The target was a DUF177 domain-containing protein from Bacteroidales.

Target sequence: MPKGRSLLELSFGREFFDSFGNSEVLDADLKAVLHVDNHSLTVDVACEISGSVTVECDRCLEDLEIPVETSFEESYAPQTDELDLSQDIYDYILVSLPMQRVHPDGGCNGETIKYLSK

Starting nanobody, numbered sequentially along the chain: QVQLVESGGGLVQPGGSLRLSCAASGFTVGENLMTWVRQAPGKGPEWIADIYGDGTIYRDDSTKGRFTISRDNAKNTLYLQMTSLKPEDTALYYCTAEIPTDGEYGITVTYRGPGTQVTVSS

Predicted structure:
């Protein structure tokens, strides 16, 4: 029996990442908008994630704010009337982050850069 | 079940006053961040004012002298007192609540009421 469509807005910050044991994210300001379509046996979810996370720059070790703009669509077959999307949201955010996290040219701390070989 | 229901809107002449109400159930207004927002047709949402659980208030400068946010914790109700209304105040006015989920990952859910229409026209 289909349950129909709904819209959810979620906000989460650093505590979300702490819950997954992630110490690399120093701060976060994130919003997820979920479009949920509940059919009899499956739940279709479209999730749009936006905001930013703060990490340590790989080059100068100062704070680096990285914008997050990502989305996903998944189909679930939950065995209860509850659906926990936290792991998928977490995974899609991390995949969206660059592998090398550095300030753009000229944005790093100049004193730190002097001490590092090129 | 969290529910927000706005009321008190209507048609009013320029210079008039209205008091909007946002009746809440399923959570405690006095313990959570409550917000008034408006949205005119074809425009994005426009933040008006916040009131935090500790009573701290932030207001948008453009309406600061005319609009006042308040709450009555005994009635679990949020208010917006509007005075000196102008035609550009015409919009759908709605309240929001940001409510943490129990024991889950630090996620906060934003709930929104259906809104109450305010129309300022001569």
């Amino acid at each position: 029996m289909p349950k129909g469509r709904s819209l959810l807005e979620l906000s989460f910050g650093r505590e979300f990442f702490d819950s997954f044991g992630n110490s690399e994210v120093l701060d976060a300001d994130l919003k997820a908008v979920l479009h949920v379509d509940n059919h009899s046996l499956t739940v279709d979810v479209a999730c749009e994630i936006s905001g930013s996370v703060t990490v340590e720059c790989d080059r100068c070790l100062e704070d680096l704010e990285i914008p997050v703009e990502t989305s996903f669509e998944e189909s679930y077959a939950p065995q209860t009337d509850e659906l926990d999307l936290s792991q998928d949201i977490y995974d899609y955010i991390l995949v969206s982050l660059p592998m090398q996290r550095v300030h753009p040219d000229g944005g790093c701390n100049g004193e730190t850069i002097k001490y590092l070989s090129k | 079940q969290v529910q927000l229901v706005e009321s008190g809107g209507g048609l009013v002449q320029p210079g008039g006053s209205l008091r909007l109400s946002c009746a809440a159930s399923g959570f405690t207004v006095g313990e959570n961040l409550m917000t008034w927002v408006r949205q005119a047709p074809g425009k994005g949402p426009e933040w008006i004012a916040d009131i935090y659980g500790d009573g701290t208030i932030y207001r948008d400068d453009s309406t600061k002298g005319r609009f006042t946010i308040s709450r009555d914790n005994a009635k679990n109700t949020l208010y917006l007192q509007m005075t000196s209304l102008k035609p550009e105040d015409t919009a759908l006015y709605y309240c929001t609540a940001e409510i943490p989920t129990d024991g889950e990952y630090g996620i906060t859910v934003t709930y929104r009421g259906p809104g109450t229409q305010v129309t300022v026209s001569s």

All structures and changes in binding were computational predictions, and none was confirmed by experiment.

The first candidate carried Y105→F/G106→L/I107→H/T108→V in the binder's CDR3 loop. Y105 had packed against target F16, S19, F20 and S86, with a backbone hydrogen bond to F16. G106 had grazed target S11, F12, G13 and E15, I107 had rested on target L10 and F16, and T108 had paired its backbone with target S11. The candidate ranked worse than the starting design, which remained the template for further mutations. No reliable binding pose emerged, and the loss could not be assigned to any one change.

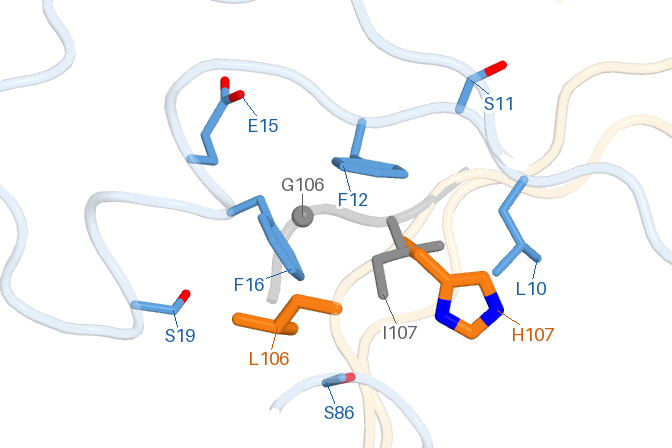
G106→L and I107→H are overlaid on the earlier pose, with old side chains in gray, new ones in orange and target residues, including L10, F12 and F16, in blue. The close-ups each come from a single predicted structure, whose polar contacts are dashed; the discussion ignores those that don't recur across predictions.

I107→V shortened the binder side chain lying against target L10 and F16. Predicted binding was weaker, and the mutation was dropped. The pose was uncertain, but valine has one carbon fewer and may have covered these hydrophobic residues less well.

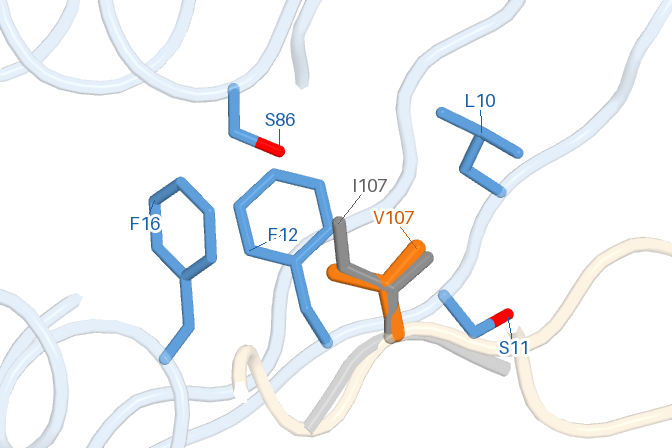
I107→V is shown with target L10, S11, F12, F16 and S86.

Y105→H changed the binder ring that sat against target F16, S19, F20 and S86. This candidate ranked better and became the template. Histidine kept that packing and the backbone bond to F16, and added a hydrogen bond to target S19. Its compact, polar ring probably suited a patch where aromatic side chains lie beside serine hydroxyls.

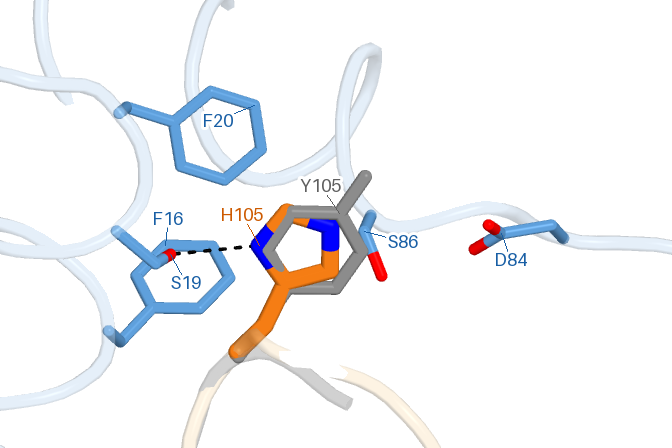
Y105→H is shown among target F16, S19, F20, D84 and S86.

Binder T110, whose backbone was hydrogen-bonded to that of target E9, was enlarged by T110→Y. The candidate scored below the template and was set aside. Tyrosine preserved the bond and added packing against E9, so the contacts did not explain the loss.

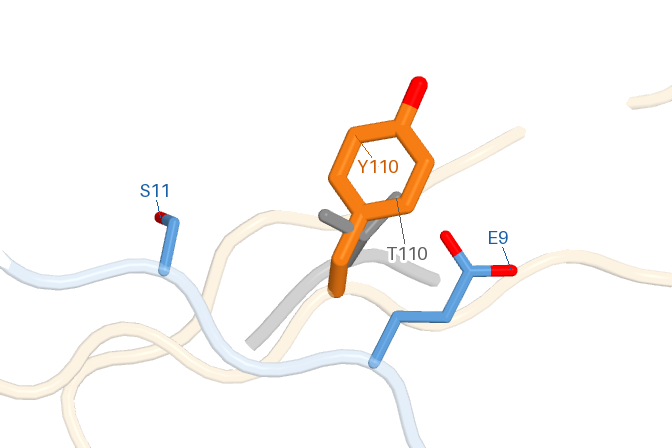
T110→Y appears beside target E9 and S11.

V109→L lengthened a binder side chain that rested on target L10. The mutation was predicted to destabilize the complex, and valine stayed. The binder could not be placed with confidence. Since both residues are hydrophobic, the difficulty may have been how leucine's shape fitted this version of the loop.

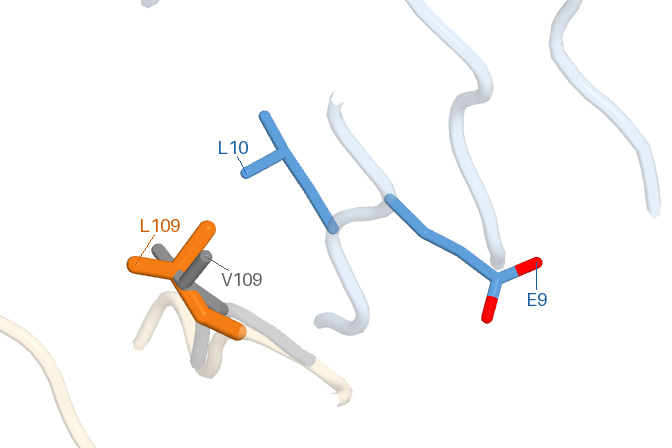
V109→L is drawn with target E9 and L10.

G106→F put a large ring where the binder had only brushed target S11, F12 and E15. Predicted binding was essentially unchanged, and the template was kept. Phenylalanine lay against target E15 and S19, but binder H105 lost its backbone bond to target F16 and its packing on S19. The gain at one position plausibly cancelled the loss next door.

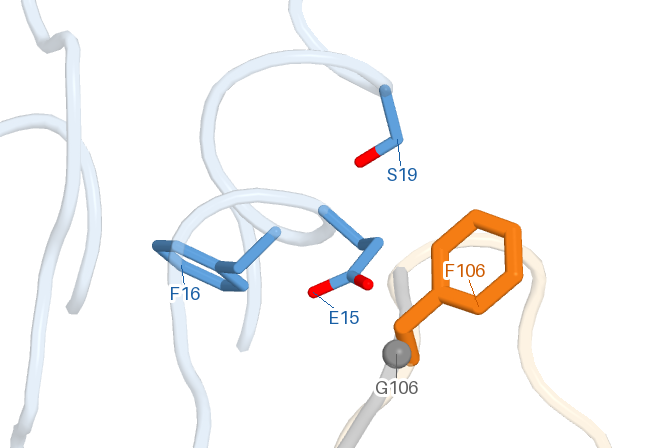
G106→F is shown with target E15, F16 and S19.

The next candidate combined E104→D/G106→K/T108→N/T110→M. Binder E104 had made marginal contact with target S19, as had G106 with target S11, F12 and E15, while T108 and T110 had backbone bonds to target S11 and E9. It ranked about level with the template and was not adopted. Both bonds survived, K106 packed against target E15, M110 spread over target E9, L10, S11 and K31, and binder E98 gained a hydrogen bond to S11. However, H105 again lost its backbone bond to target F16, perhaps a cost of replacing the adjacent glycine.

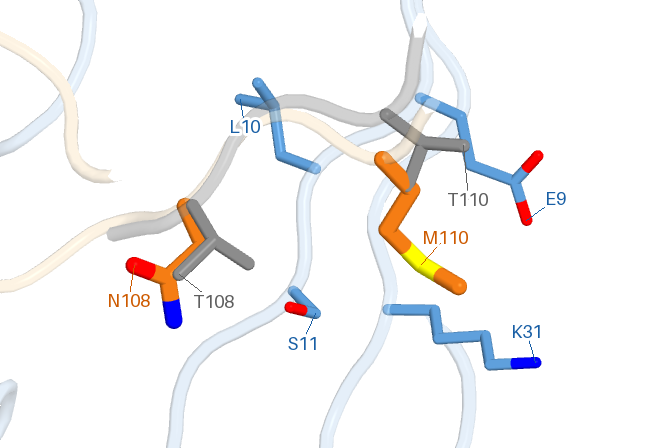
T110→M and T108→N appear with target E9, L10, S11 and K31.

E104→P replaced a binder glutamate that scarcely reached target S19. The candidate was expected to be a stronger binder and became the template. Proline's contact was just as slight, so the benefit may have been indirect. Its ring restricts the backbone and could have steadied the loop beside H105, although removing a negative charge near an acidic target might also have helped.

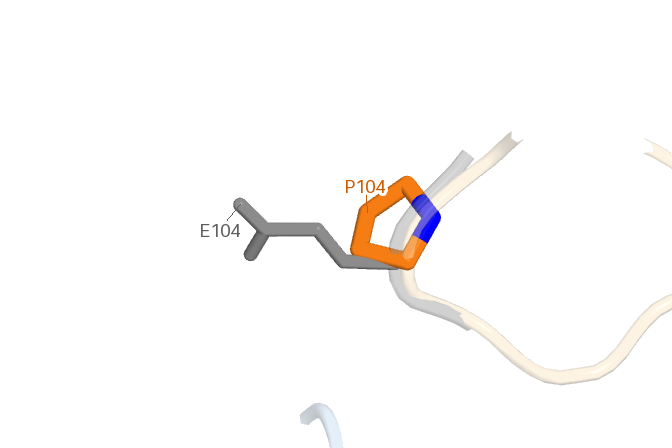
E104→P is shown with no target residue close enough to draw.

T110→Y was tried again on the proline-containing template, at the binder position paired with the backbone of target E9. It ranked worse and was discarded. As before, the bond remained and the ring lay against E9, leaving no evident cause.

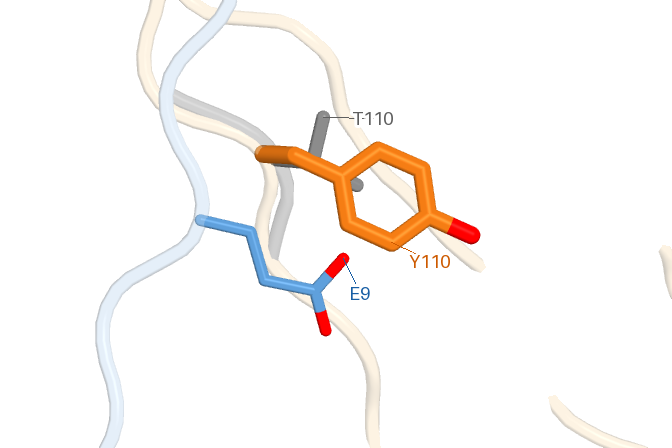
T110→Y is drawn beside target E9.

V109→W exchanged the binder valine on target L10 for a bulky indole. Predicted binding was far weaker, so the template stood. No dependable pose was found, which suggested that the loop, as it then was, could not readily seat the large ring.

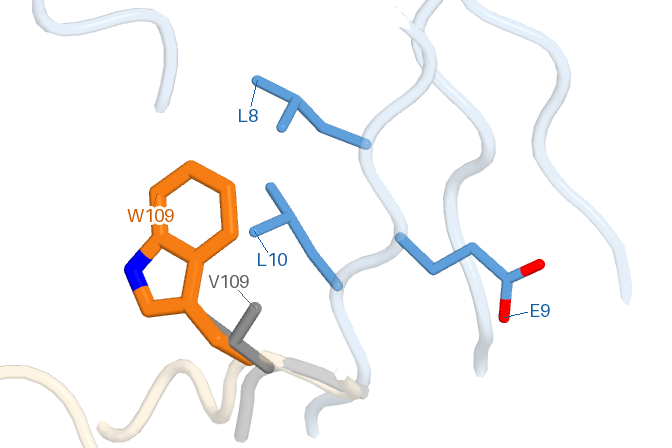
V109→W is shown with target L8, E9 and L10.

In V29→I/G103→D/H105→Y/V109→I, binder V29 in CDR1 and G103 in CDR3 had no persistent target contacts. H105 had occupied the patch around target F16 and bonded to S19, and V109 had touched target L10. The candidate scored below the template and was not kept. Tyrosine traded the S19 hydrogen bond for one to target D84, isoleucine still met L10, and the other two residues stayed out of contact. Undoing the earlier histidine gain may have contributed, but the effects were not separable.

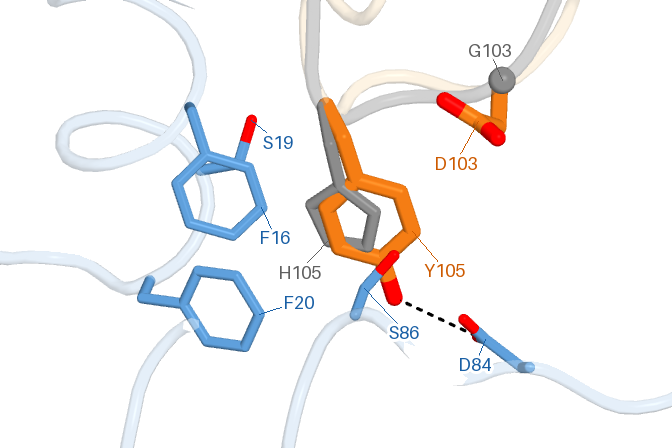
H105→Y and G103→D appear with target F16, S19, F20, D84 and S86.

G103→D was then made alone, at a binder position without steady target contact. It was predicted to destabilize the complex greatly and was rejected. Aspartate made no lasting contact either. Lost glycine flexibility or added charge might have been costly in this template, but the contacts gave no answer.

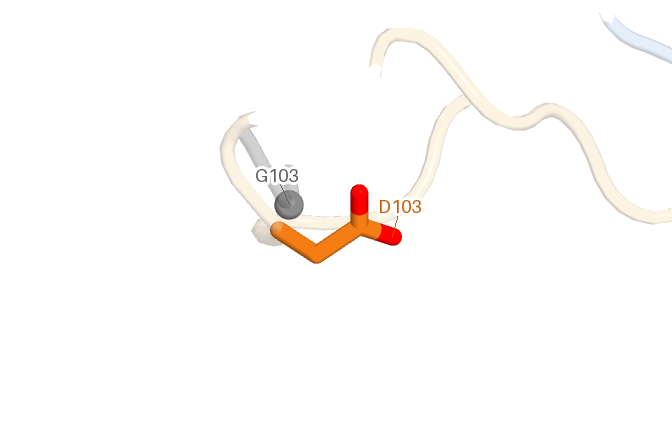
G103→D is shown with no target residue within drawing range.

V109→T introduced a hydroxyl into the binder side chain packed against target L10. The candidate was expected to be a weaker binder, and valine was retained. Threonine only skimmed target E9 and L10. Because it is close to valine in size, its polarity was the likely mismatch with the leucine surface.

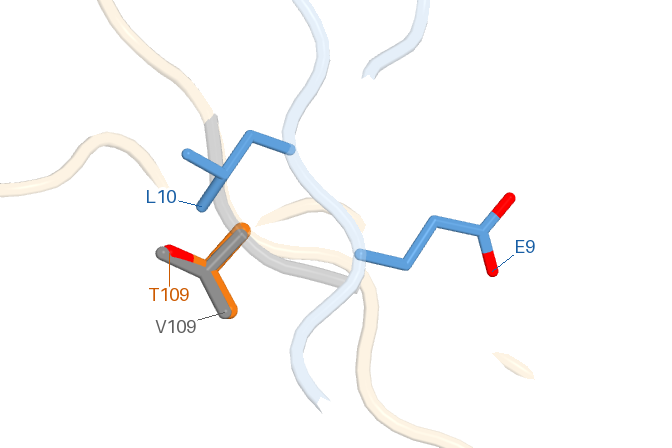
V109→T is drawn with target E9 and L10.

H105→N removed the binder ring that contacted target F16, S19, F20 and S86. This candidate ranked far worse, and histidine stayed. Asparagine made only glancing contacts with target E15, F16, S19 and S86, and the hydrogen bonds to F16 and S19 were gone. Polarity alone was apparently insufficient without a ring to hold the residue against the patch.

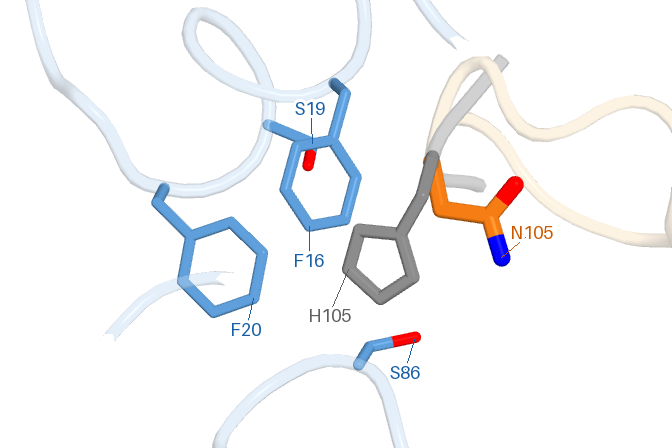
H105→N is shown among target F16, S19, F20 and S86.

Another candidate joined N32→H/G103→D/V109→W/T110→Y. Binder N32 in CDR1 and G103 had lacked steady contacts, V109 had rested on target L10, and T110 had bonded to the backbone of target E9. It scored far above the template and replaced it. W109 reached across target L8, L10 and L34, while Y110 kept the backbone bond and packed against E9. Binder I107 gained contact with target F12, binder Y111 with target L8, and binder R112 formed a backbone bond to target L7. H32 and D103 made no steady contact.

Wider hydrophobic coverage and longer pairing along the target strand probably accounted for the gain. Yet three of these mutations had each ranked worse or far worse alone, and N32→H was never isolated. Their effects evidently depended on one another, so the credit belonged to the combination.

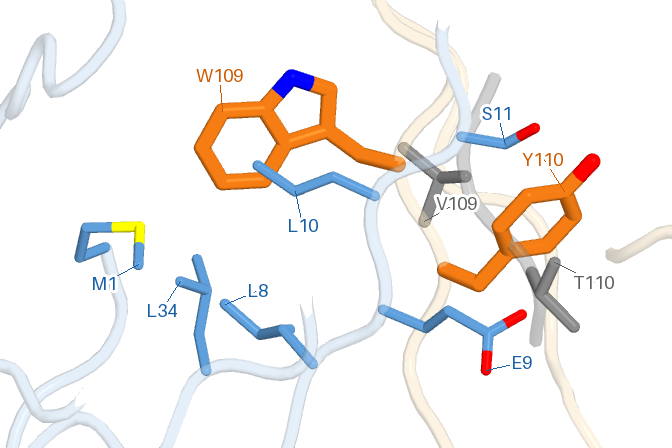
V109→W and T110→Y appear with target residues including L8, E9, L10 and L34.

E31→D shortened a binder CDR1 residue that had no regular contact with the target. Predicted binding stayed about the same, and the template was unchanged. Aspartate kept the charge and also made no steady contact, consistent with a neutral result.

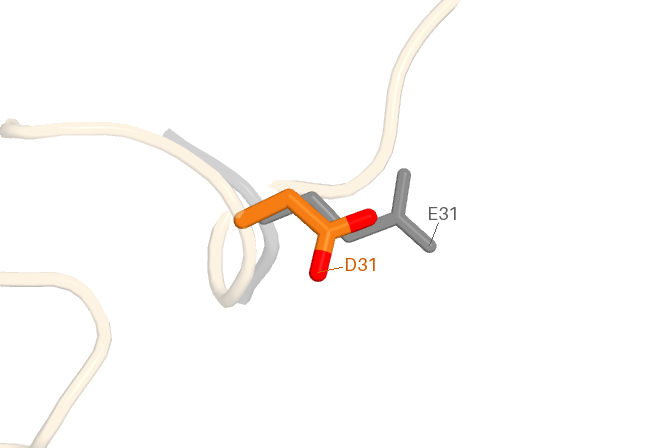
E31→D is shown with no target residue near enough to include.

I57→E/H105→Y/W109→I/Y110→T altered binder I57, a CDR2 residue without steady contact, and the rings lying on the target's F16 patch, its L8, L10 and L34 cluster, and its E9, respectively. Predicted binding was much weaker, and the candidate was dropped. Y105 lacked the hydrogen bond to target S19, I109 reached only L10, T110 kept only its backbone bond, and E57 remained out of contact. Binder R112 lost its backbone bond to target L7 and its packing on L7 and E9. Together these losses probably outweighed a new bond from the binder's P104 backbone to S19.

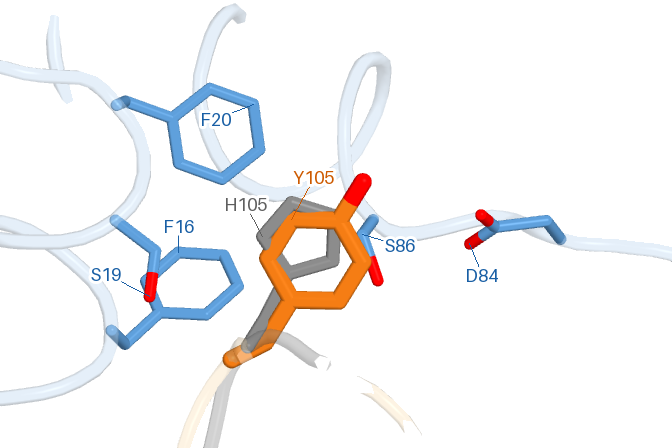
H105→Y is drawn with target F16, S19, F20, D84 and S86.

I107→N/T108→V/Y110→A/Y111→W changed the binder segment running along the target strand. I107 had packed against target L10, F12 and F16, Y110 against E9 and Y111 against L8, while T108 had bonded to the backbone of S11. The candidate ranked worse and was not carried forward. The backbone bonds held, W111 touched target S6 and L8, and binder P45 met target K31. However, N107 lost F12 and A110 no longer packed on E9. A polar amide on a hydrophobic surface and the missing ring were both plausible costs.

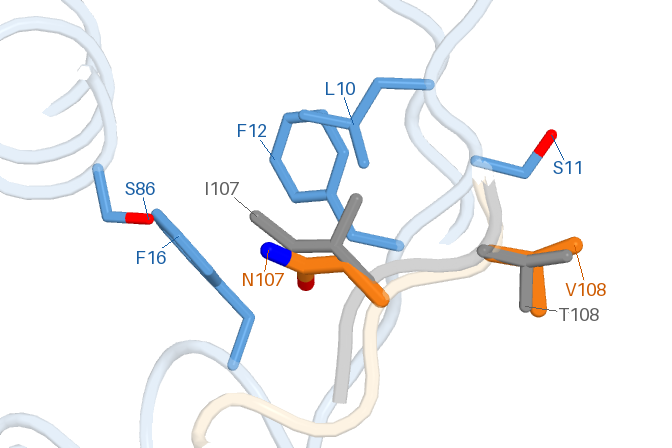
I107→N and T108→V appear with target L10, S11, F12, F16 and S86.

G53→A added a methyl group at a binder CDR2 position with no persistent target contact. The candidate scored about level with the template, which was retained. Alanine made no steady contact, and a new contact between binder P45 and target K31 brought no clear predicted benefit.

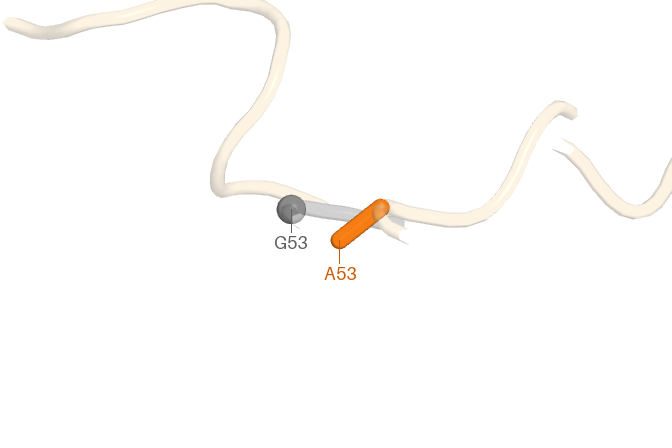
G53→A is shown with no target residue close enough to draw.

The best design overall carried N32→H/G103→D/E104→P/Y105→H/V109→W/T110→Y. It ranked far better than the starting nanobody, and its interface was modelled with confidence.

Final sequence: QVQLVESGGGLVQPGGSLRLSCAASGFTVGEHLMTWVRQAPGKGPEWIADIYGDGTIYRDDSTKGRFTISRDNAKNTLYLQMTSLKPEDTALYYCTAEIPTDDPHGITWYYRGPGTQVTVSS

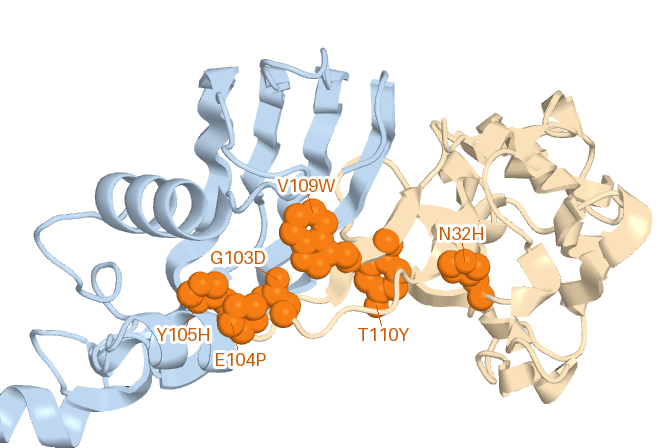
The final complex shows the target in pale blue and the binder in pale orange, with side chains that differ from the start as orange spheres.

Overall, the predictions favored a binder that paired its backbone with the target strand, through positions 108, 110 and 112 opposite target S11, E9 and L7. The bonds at 108 and 110 survived several side-chain changes. Between them, hydrophobic side chains supplied the packing: isoleucine at 107 on target L10, F12 and F16, tryptophan at 109 on target L8, L10 and L34, and tyrosine at 111 on L8. Target E9 was held by packing from binder Y110, a hydrogen bond from framework Y94 and a salt bridge from framework R112, although that arginine also lay near the like charge of target K31.

At binder position 105, the predictions favored histidine, which could both pack against target F16 and F20 and hydrogen-bond to S19. Proline was preferred at 104, and larger residues offered no advantage over glycine at 106. The changes to avoid were removing the ring at 105, shortening 107, and placing a small polar side chain at 109 or, less certainly, at 107. D103, W109 and Y110 were disfavored singly and favored only when introduced together with H32, so the predictions supported keeping those four as a set.